User: Which surface of this Streptomyces peptidoglycan-binding domain-containing protein does the minibinder cover?

Target: MIMSSPRNWRRAAAATAVAAVAVGTFAGTSTVAVAAPAPTSSTAAPITAQAVENLGLTVRQAKGVQHRSRAFGYNPGTIDGYLGTNSWKAIQSSLKEHGRYSGAIDGIVGPETIKGLQSAMKEFWGYTGAIDGIAGEGTRAAFARYGSWCADLYGY

Starting binder: QEMNMTKEDLIEIFDLFGKGDEESKEEALEIVKEKAADPEKIEKYVEKGKTSDAMEALAKQYKEAEQ

Structure prediction before any mutation:
């Protein structure tokens, strides 16, 4: 018997349950569900509830990034595929400890945070653009390749 | 030298470096010396206290060897 094949079903079972989508939990007295094909929504004011900024990463890729931050000894918060304030604080802390970021550890994805990320990706992850603090197409592509690699490594 | 590292080796090295104590770092470096393509580059990062950069550099060596 080579591998407890039967035990792998746990992963499969878990994967099926979570369409998550069926989240009628929100039903509370809201108005019409159909009003909005636009999921995004909120356009929430960028400063007040700086929540999630995945820079285009999928949930799988972002889980990889979060896991790798934890492996580096930082606390990214819950590994849920959404790079929120704690995840960005962990990224900023790593960048700062290694001389690539000198700003506050505040979880805000501003130009200095992006420059630090670009610097690291230029050295280790194939980013070839300018270190300009602008998360343009090249920055997001390199970040996605990094996220995919991390997700593959850790099994997401 | 030729990269001779499995994915499991890489995860183990990263976990050891992430613990941060000297014994774990020495254990990680022993694996690096045996199996990484350019162990001296990794060792230099660790000597400078740049353990995260060492891990990134090792990941880069691993990725390049898979090409």

Reply: A mostly helical patch, where the target's hydrophobic Phe72, Phe124, Trp125, Trp149 and Leu153 lie among Arg68, Glu97, His98, Arg100 and Glu123. The binder meets it mainly through helices 1 and 4. All structures and binding effects here are inferred by computation, not observed. Each variant is compared with the incumbent, the best binder so far.

User: What does p.Ser52Leu + p.Asp53Trp + p.Ala59Gln do to helix 4?

Reply: Ser52 and Asp53 touch target His98, Asp53 also meets Arg100 and Phe124, and Ala59 lies against Trp125 and Trp149. The variant ranks far worse, with no reliable binding pose. Larger side chains may crowd this face.

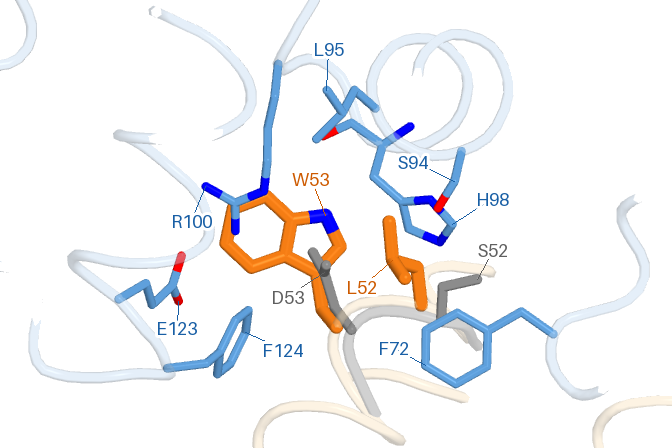
Binder p.Ser52Leu + p.Asp53Trp near His98, Arg100 and Phe124, with old side chains gray, new ones orange and target residues blue. These views use one predicted model apiece and draw its polar contacts as dashes; some don't hold up in repeat predictions, and the text doesn't count them.

User: And p.Leu10Pro + p.Ala59Leu?

Reply: Leu10 in helix 1 shares target Trp149 with Ala59. The pair is expected to hurt greatly, and no dependable complex emerges. Proline may disrupt the helix, or leucine overfill alanine's space.

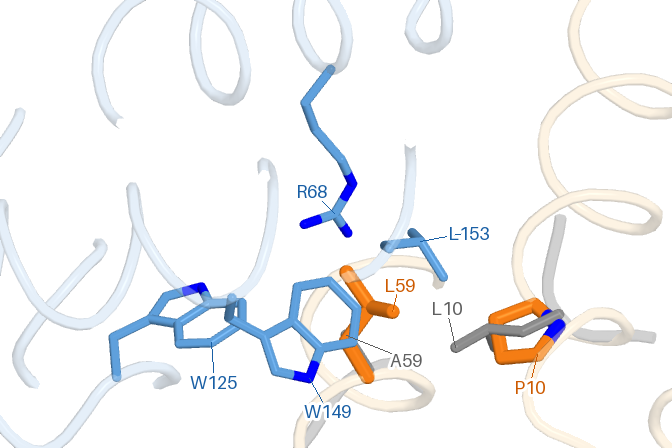
Binder p.Leu10Pro + p.Ala59Leu near target Trp125 and Trp149.

User: How about p.Asp53Glu + p.Glu56Ala?

Reply: Asp53 pairs with target Arg100. Its helix neighbour Glu56 salt-bridges target Arg68, hydrogen-bonds Trp125 and touches Phe72 and Phe124. This ranks worse. Glu53 keeps its bridge but sits near the target's like-charged Glu123, while Ala56 retains only Phe124. Either could contribute.

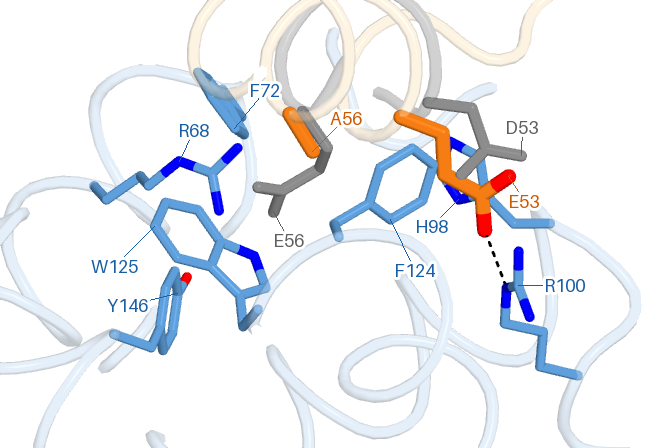
Binder p.Asp53Glu + p.Glu56Ala near target Arg68, Arg100 and Trp125.

User: What about p.Leu10Met + p.Thr51Asp + p.Asp53Lys?

Reply: Leu10 rests on target Trp149, loop residue Thr51 grazes His98, and Asp53 bridges to Arg100. The combination is predicted to be very harmful and has no trustworthy pose. Lysine facing arginine plausibly adds repulsion, though its effect isn't isolated.

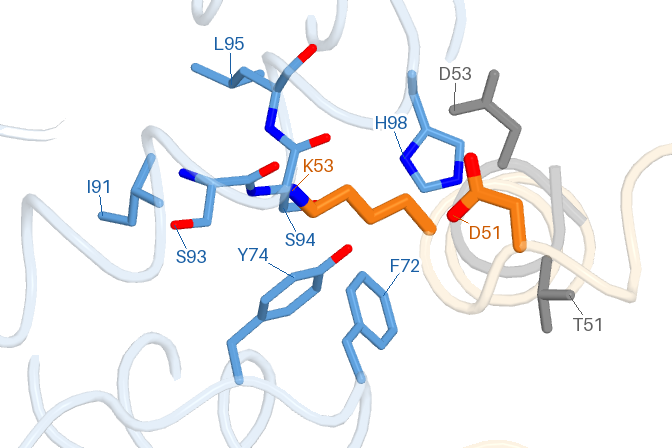
Binder p.Thr51Asp + p.Asp53Lys near target Phe72, Ser94 and His98.

User: And p.Lys7Ile + p.Ile11Gln + p.Lys60Met?

Reply: Lys7 and Ile11 in helix 1 cover target Leu153; Lys60 in helix 4 skims Glu123 and Phe124. This ranks far worse, leaving the binder's placement uncertain. Polar glutamine may suit the leucine patch poorly.

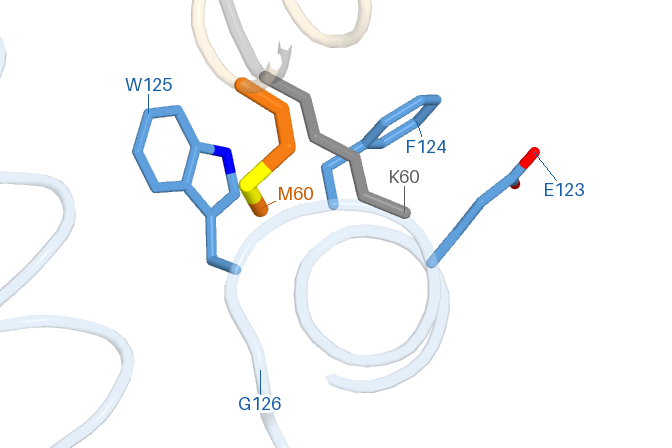
Binder p.Lys60Met near target Glu123 and Phe124.

User: How does p.Tyr45Arg + p.Ser52Asp + p.Asp53Ala fare?

Reply: Tyr45 in helix 3 hydrogen-bonds target Glu123 and leans on Phe124, while Ser52 and Asp53 engage His98. These mutations are expected to hurt badly. No clear pose results, perhaps because aromatic packing and the bridge to target Arg100 go together.

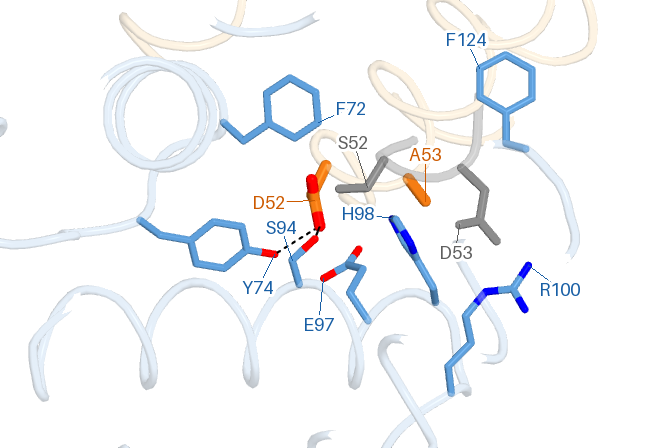
Binder p.Ser52Asp + p.Asp53Ala near target Glu97, His98 and Arg100.

User: What of p.Lys19Glu + p.Tyr45Phe + p.Lys63Arg?

Reply: Lys19 in helix 1 has no steady partner, Tyr45 bonds to target Glu123, and Lys63 in helix 4 touches Trp125. The variant ranks better and becomes the incumbent. Glu19 makes a backbone hydrogen bond to target Asn8, and Arg63 bonds to Phe124's backbone while lying against Trp125 and Trp149. Together these may outweigh Phe45's lost hydrogen bond and looser packing.

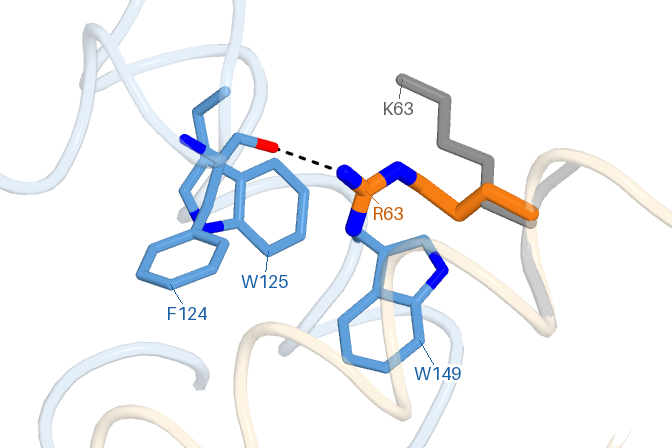
Binder p.Lys63Arg near target Phe124, Trp125 and Trp149.

User: And p.Gly18Leu + p.Met55Asn?

Reply: Gly18 in helix 1 brushes target Asn8 and Ala71 through Gly73. Met55 in helix 4 covers Phe72, its backbone bonding to Arg68. This ranks far worse, without a reliable pose. Leucine may lack room, and asparagine offers little hydrophobic surface.

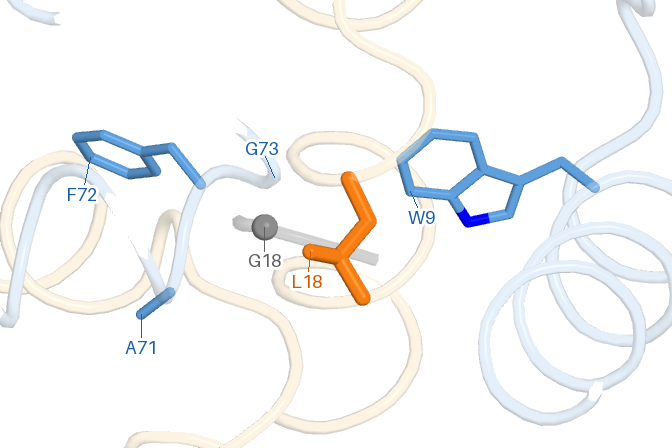
Binder p.Gly18Leu near target Ala71, Phe72 and Gly73.

User: What about p.Phe14Tyr + p.Met55Arg + p.Arg63Lys?

Reply: Phe14 in helix 1 nestles against target Arg68, Trp149 and Leu153; Met55 covers Phe72; Arg63 bonds to Phe124. The set is predicted to be harmful. Tyr14 gains a hydrogen bond to target Arg68 and Arg55 a salt bridge to Glu97, but Lys63 loses the backbone bond and Glu56 leaves Phe72. The new polar contacts may not repay those losses.

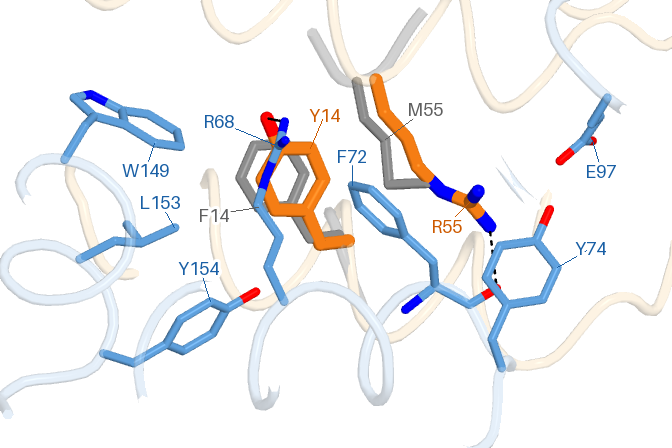
Binder p.Phe14Tyr + p.Met55Arg near target Arg68, Phe72 and Glu97.

User: And p.Glu12Phe + p.Phe14Met + p.Glu19Ser, all in helix 1?

Reply: Glu12 has no stable contact, Phe14 spans target Arg68, Trp149 and Leu153, and Glu19 bonds to Asn8. This is expected to hurt considerably. Phe12 finds no partner, Met14 keeps only Arg68, and Ser19 merely skims target Arg7 and Arg10. Methionine may be a poor substitute for a broad ring.

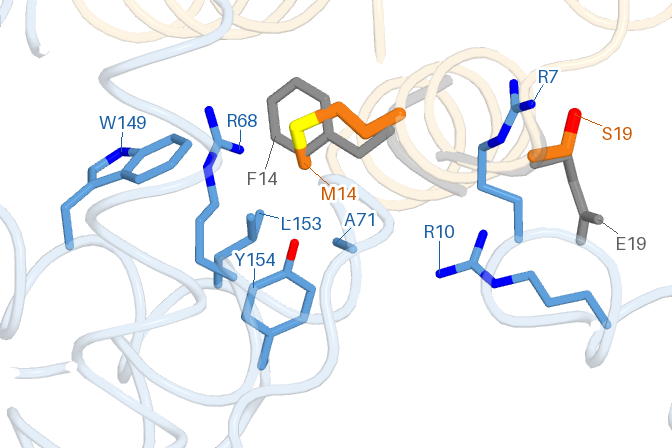
Binder p.Phe14Met + p.Glu19Ser near target Arg10, Arg68 and Trp149.

User: How about p.Glu19Asn + p.Ala57Ile + p.Arg63Lys?

Reply: Glu19 bonds to target Asn8, Ala57 in helix 4 grazes Phe124, and Arg63 holds that residue's backbone. The variant ranks far worse and cannot be placed with confidence. Isoleucine's bulk and the loss of arginine's bond are both possible causes.

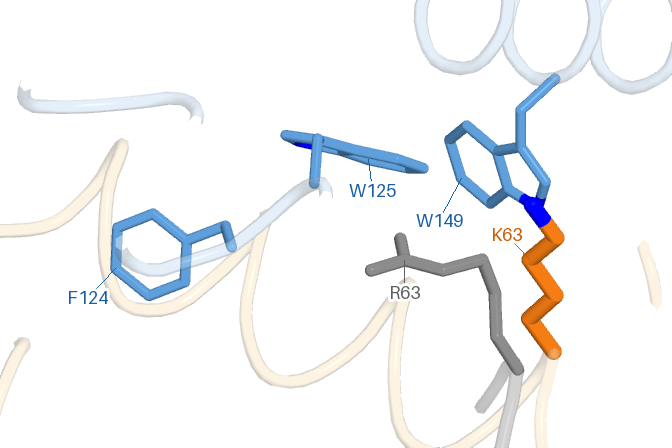
Binder p.Arg63Lys near target Phe124, Trp125 and Trp149.

User: What does p.Gly49Asp + p.Asp53Val + p.Met55Tyr do?

Reply: Loop residue Gly49 brushes target Glu97, Asp53 pairs with Arg100, and Met55 covers Phe72. It is predicted to be very harmful. The binder shifts: Asp49 still brushes Glu97, Tyr55 meets Arg68 and Phe72, and Val53 keeps only His98. The missing salt bridge and added bulk may unseat helix 4.

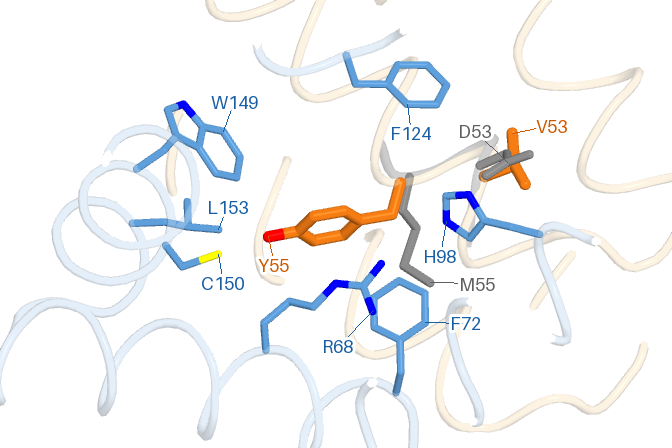
Binder p.Asp53Val + p.Met55Tyr near target Arg68, Phe72 and His98.

User: And p.Asp9Glu + p.Lys25Ile + p.Phe45Tyr?

Reply: Asp9 in helix 1 and Lys25 in helix 2 lack steady contacts; Phe45 skims target Glu123 and Phe124. The trio is expected to help and is carried forward. Tyr45 regains its Glu123 hydrogen bond and Phe124 packing, and binder Glu19 gains a salt bridge to target Arg10. The hydroxyl plausibly matters, though Glu9 and Ile25, still without partners, could act indirectly.

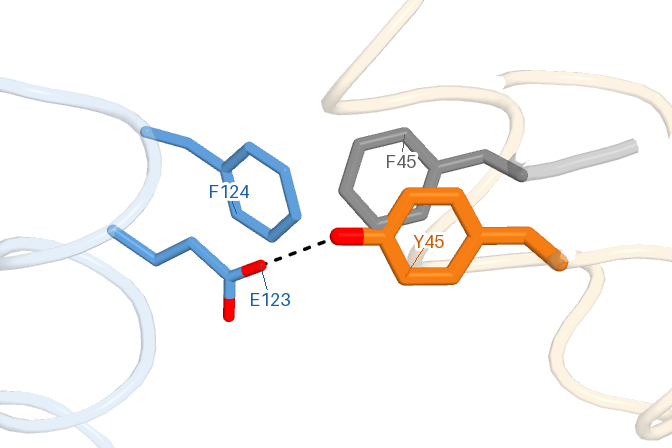
Binder p.Phe45Tyr near target Glu123 and Phe124.

User: What about p.Leu10His + p.Ile11Lys?

Reply: Leu10 rests on target Trp149, and Ile11 on Leu153 and Tyr154. This ranks far worse. In a shifted pose both new residues touch Leu153, and binder Phe14 loses Trp149. That patch seems to prefer nonpolar partners.

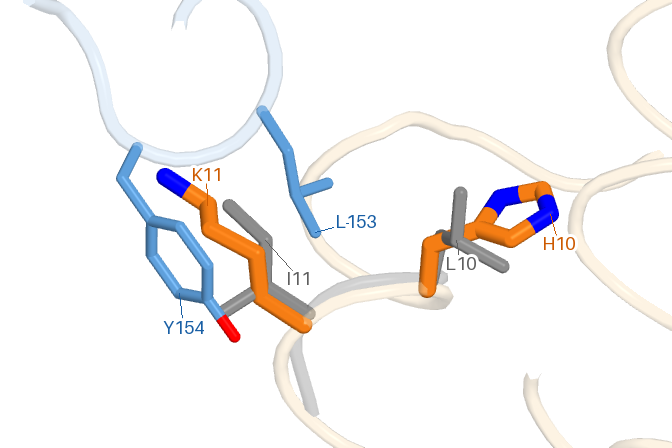
Binder p.Leu10His + p.Ile11Lys near target Leu153 and Tyr154.

User: And p.Lys50Glu + p.Asp53Ser + p.Ala57Ile?

Reply: Loop residue Lys50 lies on target His98, Asp53 engages His98, Arg100 and Phe124, and Ala57 grazes Phe124. These are expected to hurt greatly. The binder moves, Glu50 scarcely reaches His98, and Ser53 keeps only its backbone bond there. Ile57 presses on Phe124, apparently without compensating.

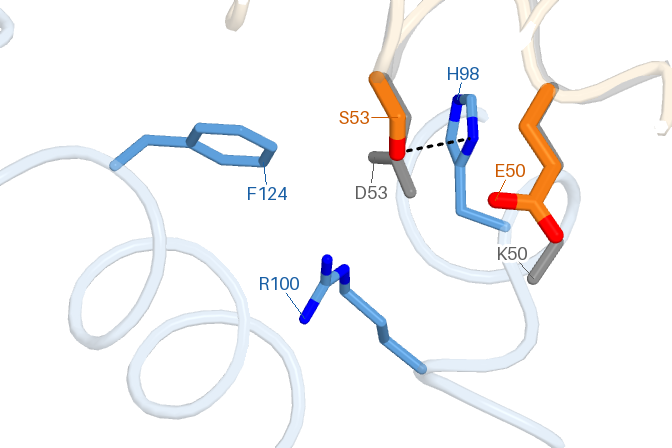
Binder p.Lys50Glu + p.Asp53Ser near target His98, Arg100 and Phe124.

User: How does p.Ser52Asn + p.Asp53Tyr + p.Met55Asp fare?

Reply: Ser52 hydrogen-bonds target Ser94 and His98, Asp53 bridges to Arg100, and Met55 covers Phe72. It ranks far worse, with no credible pose. Removing a charge pair while putting an acid beside a hydrophobic ring is probably costly.

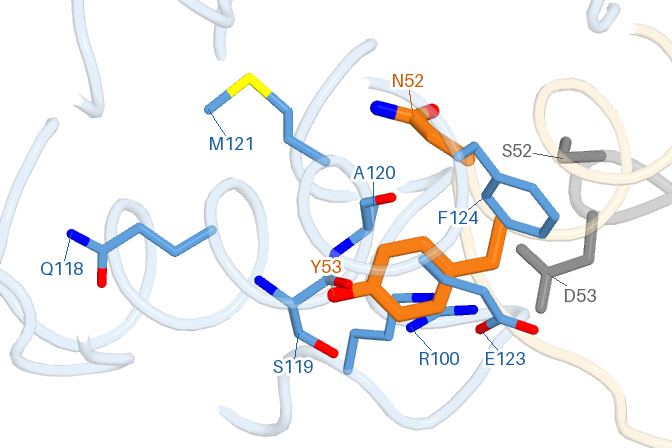
Binder p.Ser52Asn + p.Asp53Tyr near target Arg100, Glu123 and Phe124.

User: What of p.Glu19Asp + p.Lys50Thr + p.Glu56Phe?

Reply: Glu19 and Glu56 pair with target Arg10 and Arg68 respectively, and Lys50 touches His98. The set is predicted to be very harmful. Thr50 keeps His98, and Phe56 meets target Arg68, Phe124, Trp125 and Tyr146, but both salt bridges disappear. Aromatic packing apparently cannot replace them.

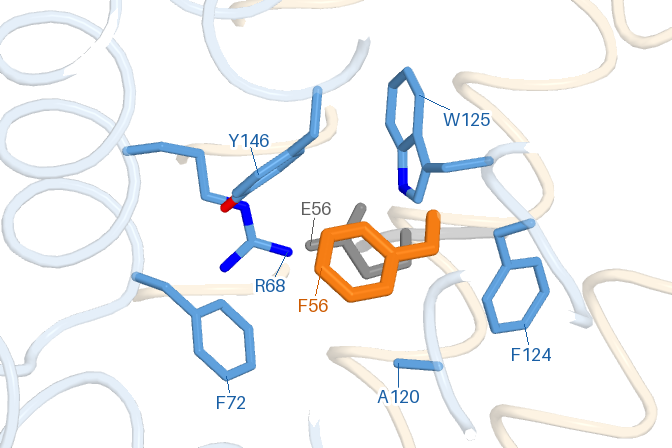
Binder p.Glu56Phe near target Arg68, Trp125 and Tyr146.

User: And p.Glu12Lys + p.Lys50Gly?

Reply: Glu12 has no steady partner, and Lys50 lies on target His98. This ranks better and becomes the incumbent. Lys12 stays unengaged and Gly50 only brushes the target, but binder Thr51 and Ser52 gain hydrogen bonds to target Glu97. Glycine may let the loop settle closer, although neither mutation is tested alone.

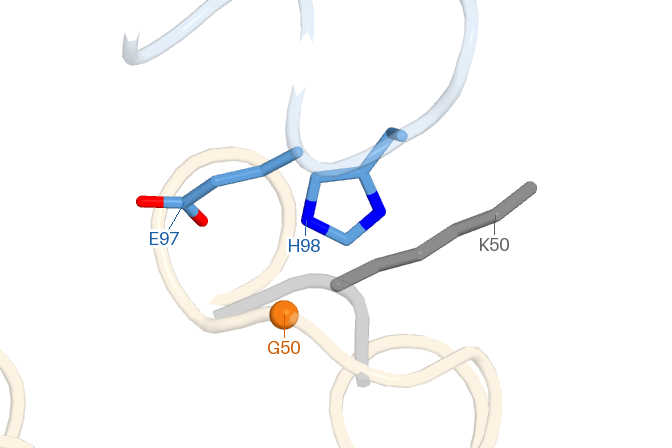
Binder p.Lys50Gly near target Glu97 and His98.

User: Which design ranks best overall?

Reply: This incumbent: QEMNMTKEELIKIFDLFGEGDEESIEEALEIVKEKAADPEKIEKYVEKGGTSDAMEALAKQYREAEQ

It ranks far better than the start and has a confidently predicted interface. It carries p.Asp9Glu + p.Glu12Lys + p.Lys19Glu + p.Lys25Ile + p.Lys50Gly + p.Lys63Arg, with Tyr45 restored.

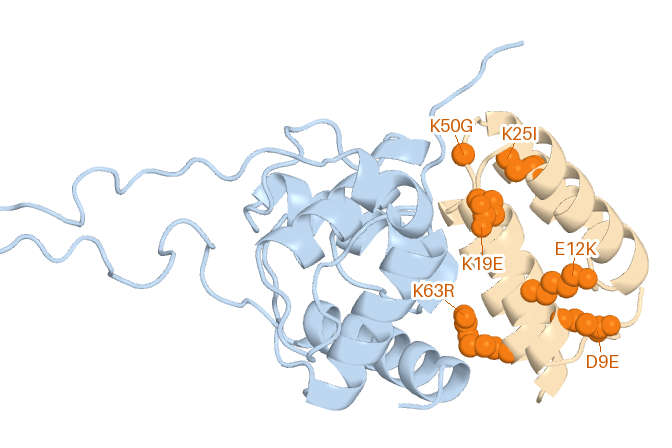
The final complex, with the target pale blue, the binder pale orange and side chains differing from the start as orange spheres.

User: What does this target want from a binder?

Reply: The predictions favor hydrophobic Leu10, Ile11 and Phe14 in helix 1, covering target Trp149 and Leu153. In helix 4, they favor acidic Asp53 and Glu56 opposite target Arg100 and Arg68, Met55 on Phe72, and Arg63 reaching Phe124's backbone beside the tryptophans. Around the edge, binder Tyr45 bonds to target Glu123, Glu19 reaches Asn8 or Arg10, and small Ser52, following the Gly50 loop, engages Glu97.

Because mutations come in groups, these individual preferences remain inferences. The predictions disfavor variants with proline or polar residues on helix 1's hydrophobic face, bulk at binder positions 18, 52, 57 or 59, or loss of the acid at 53 or 56.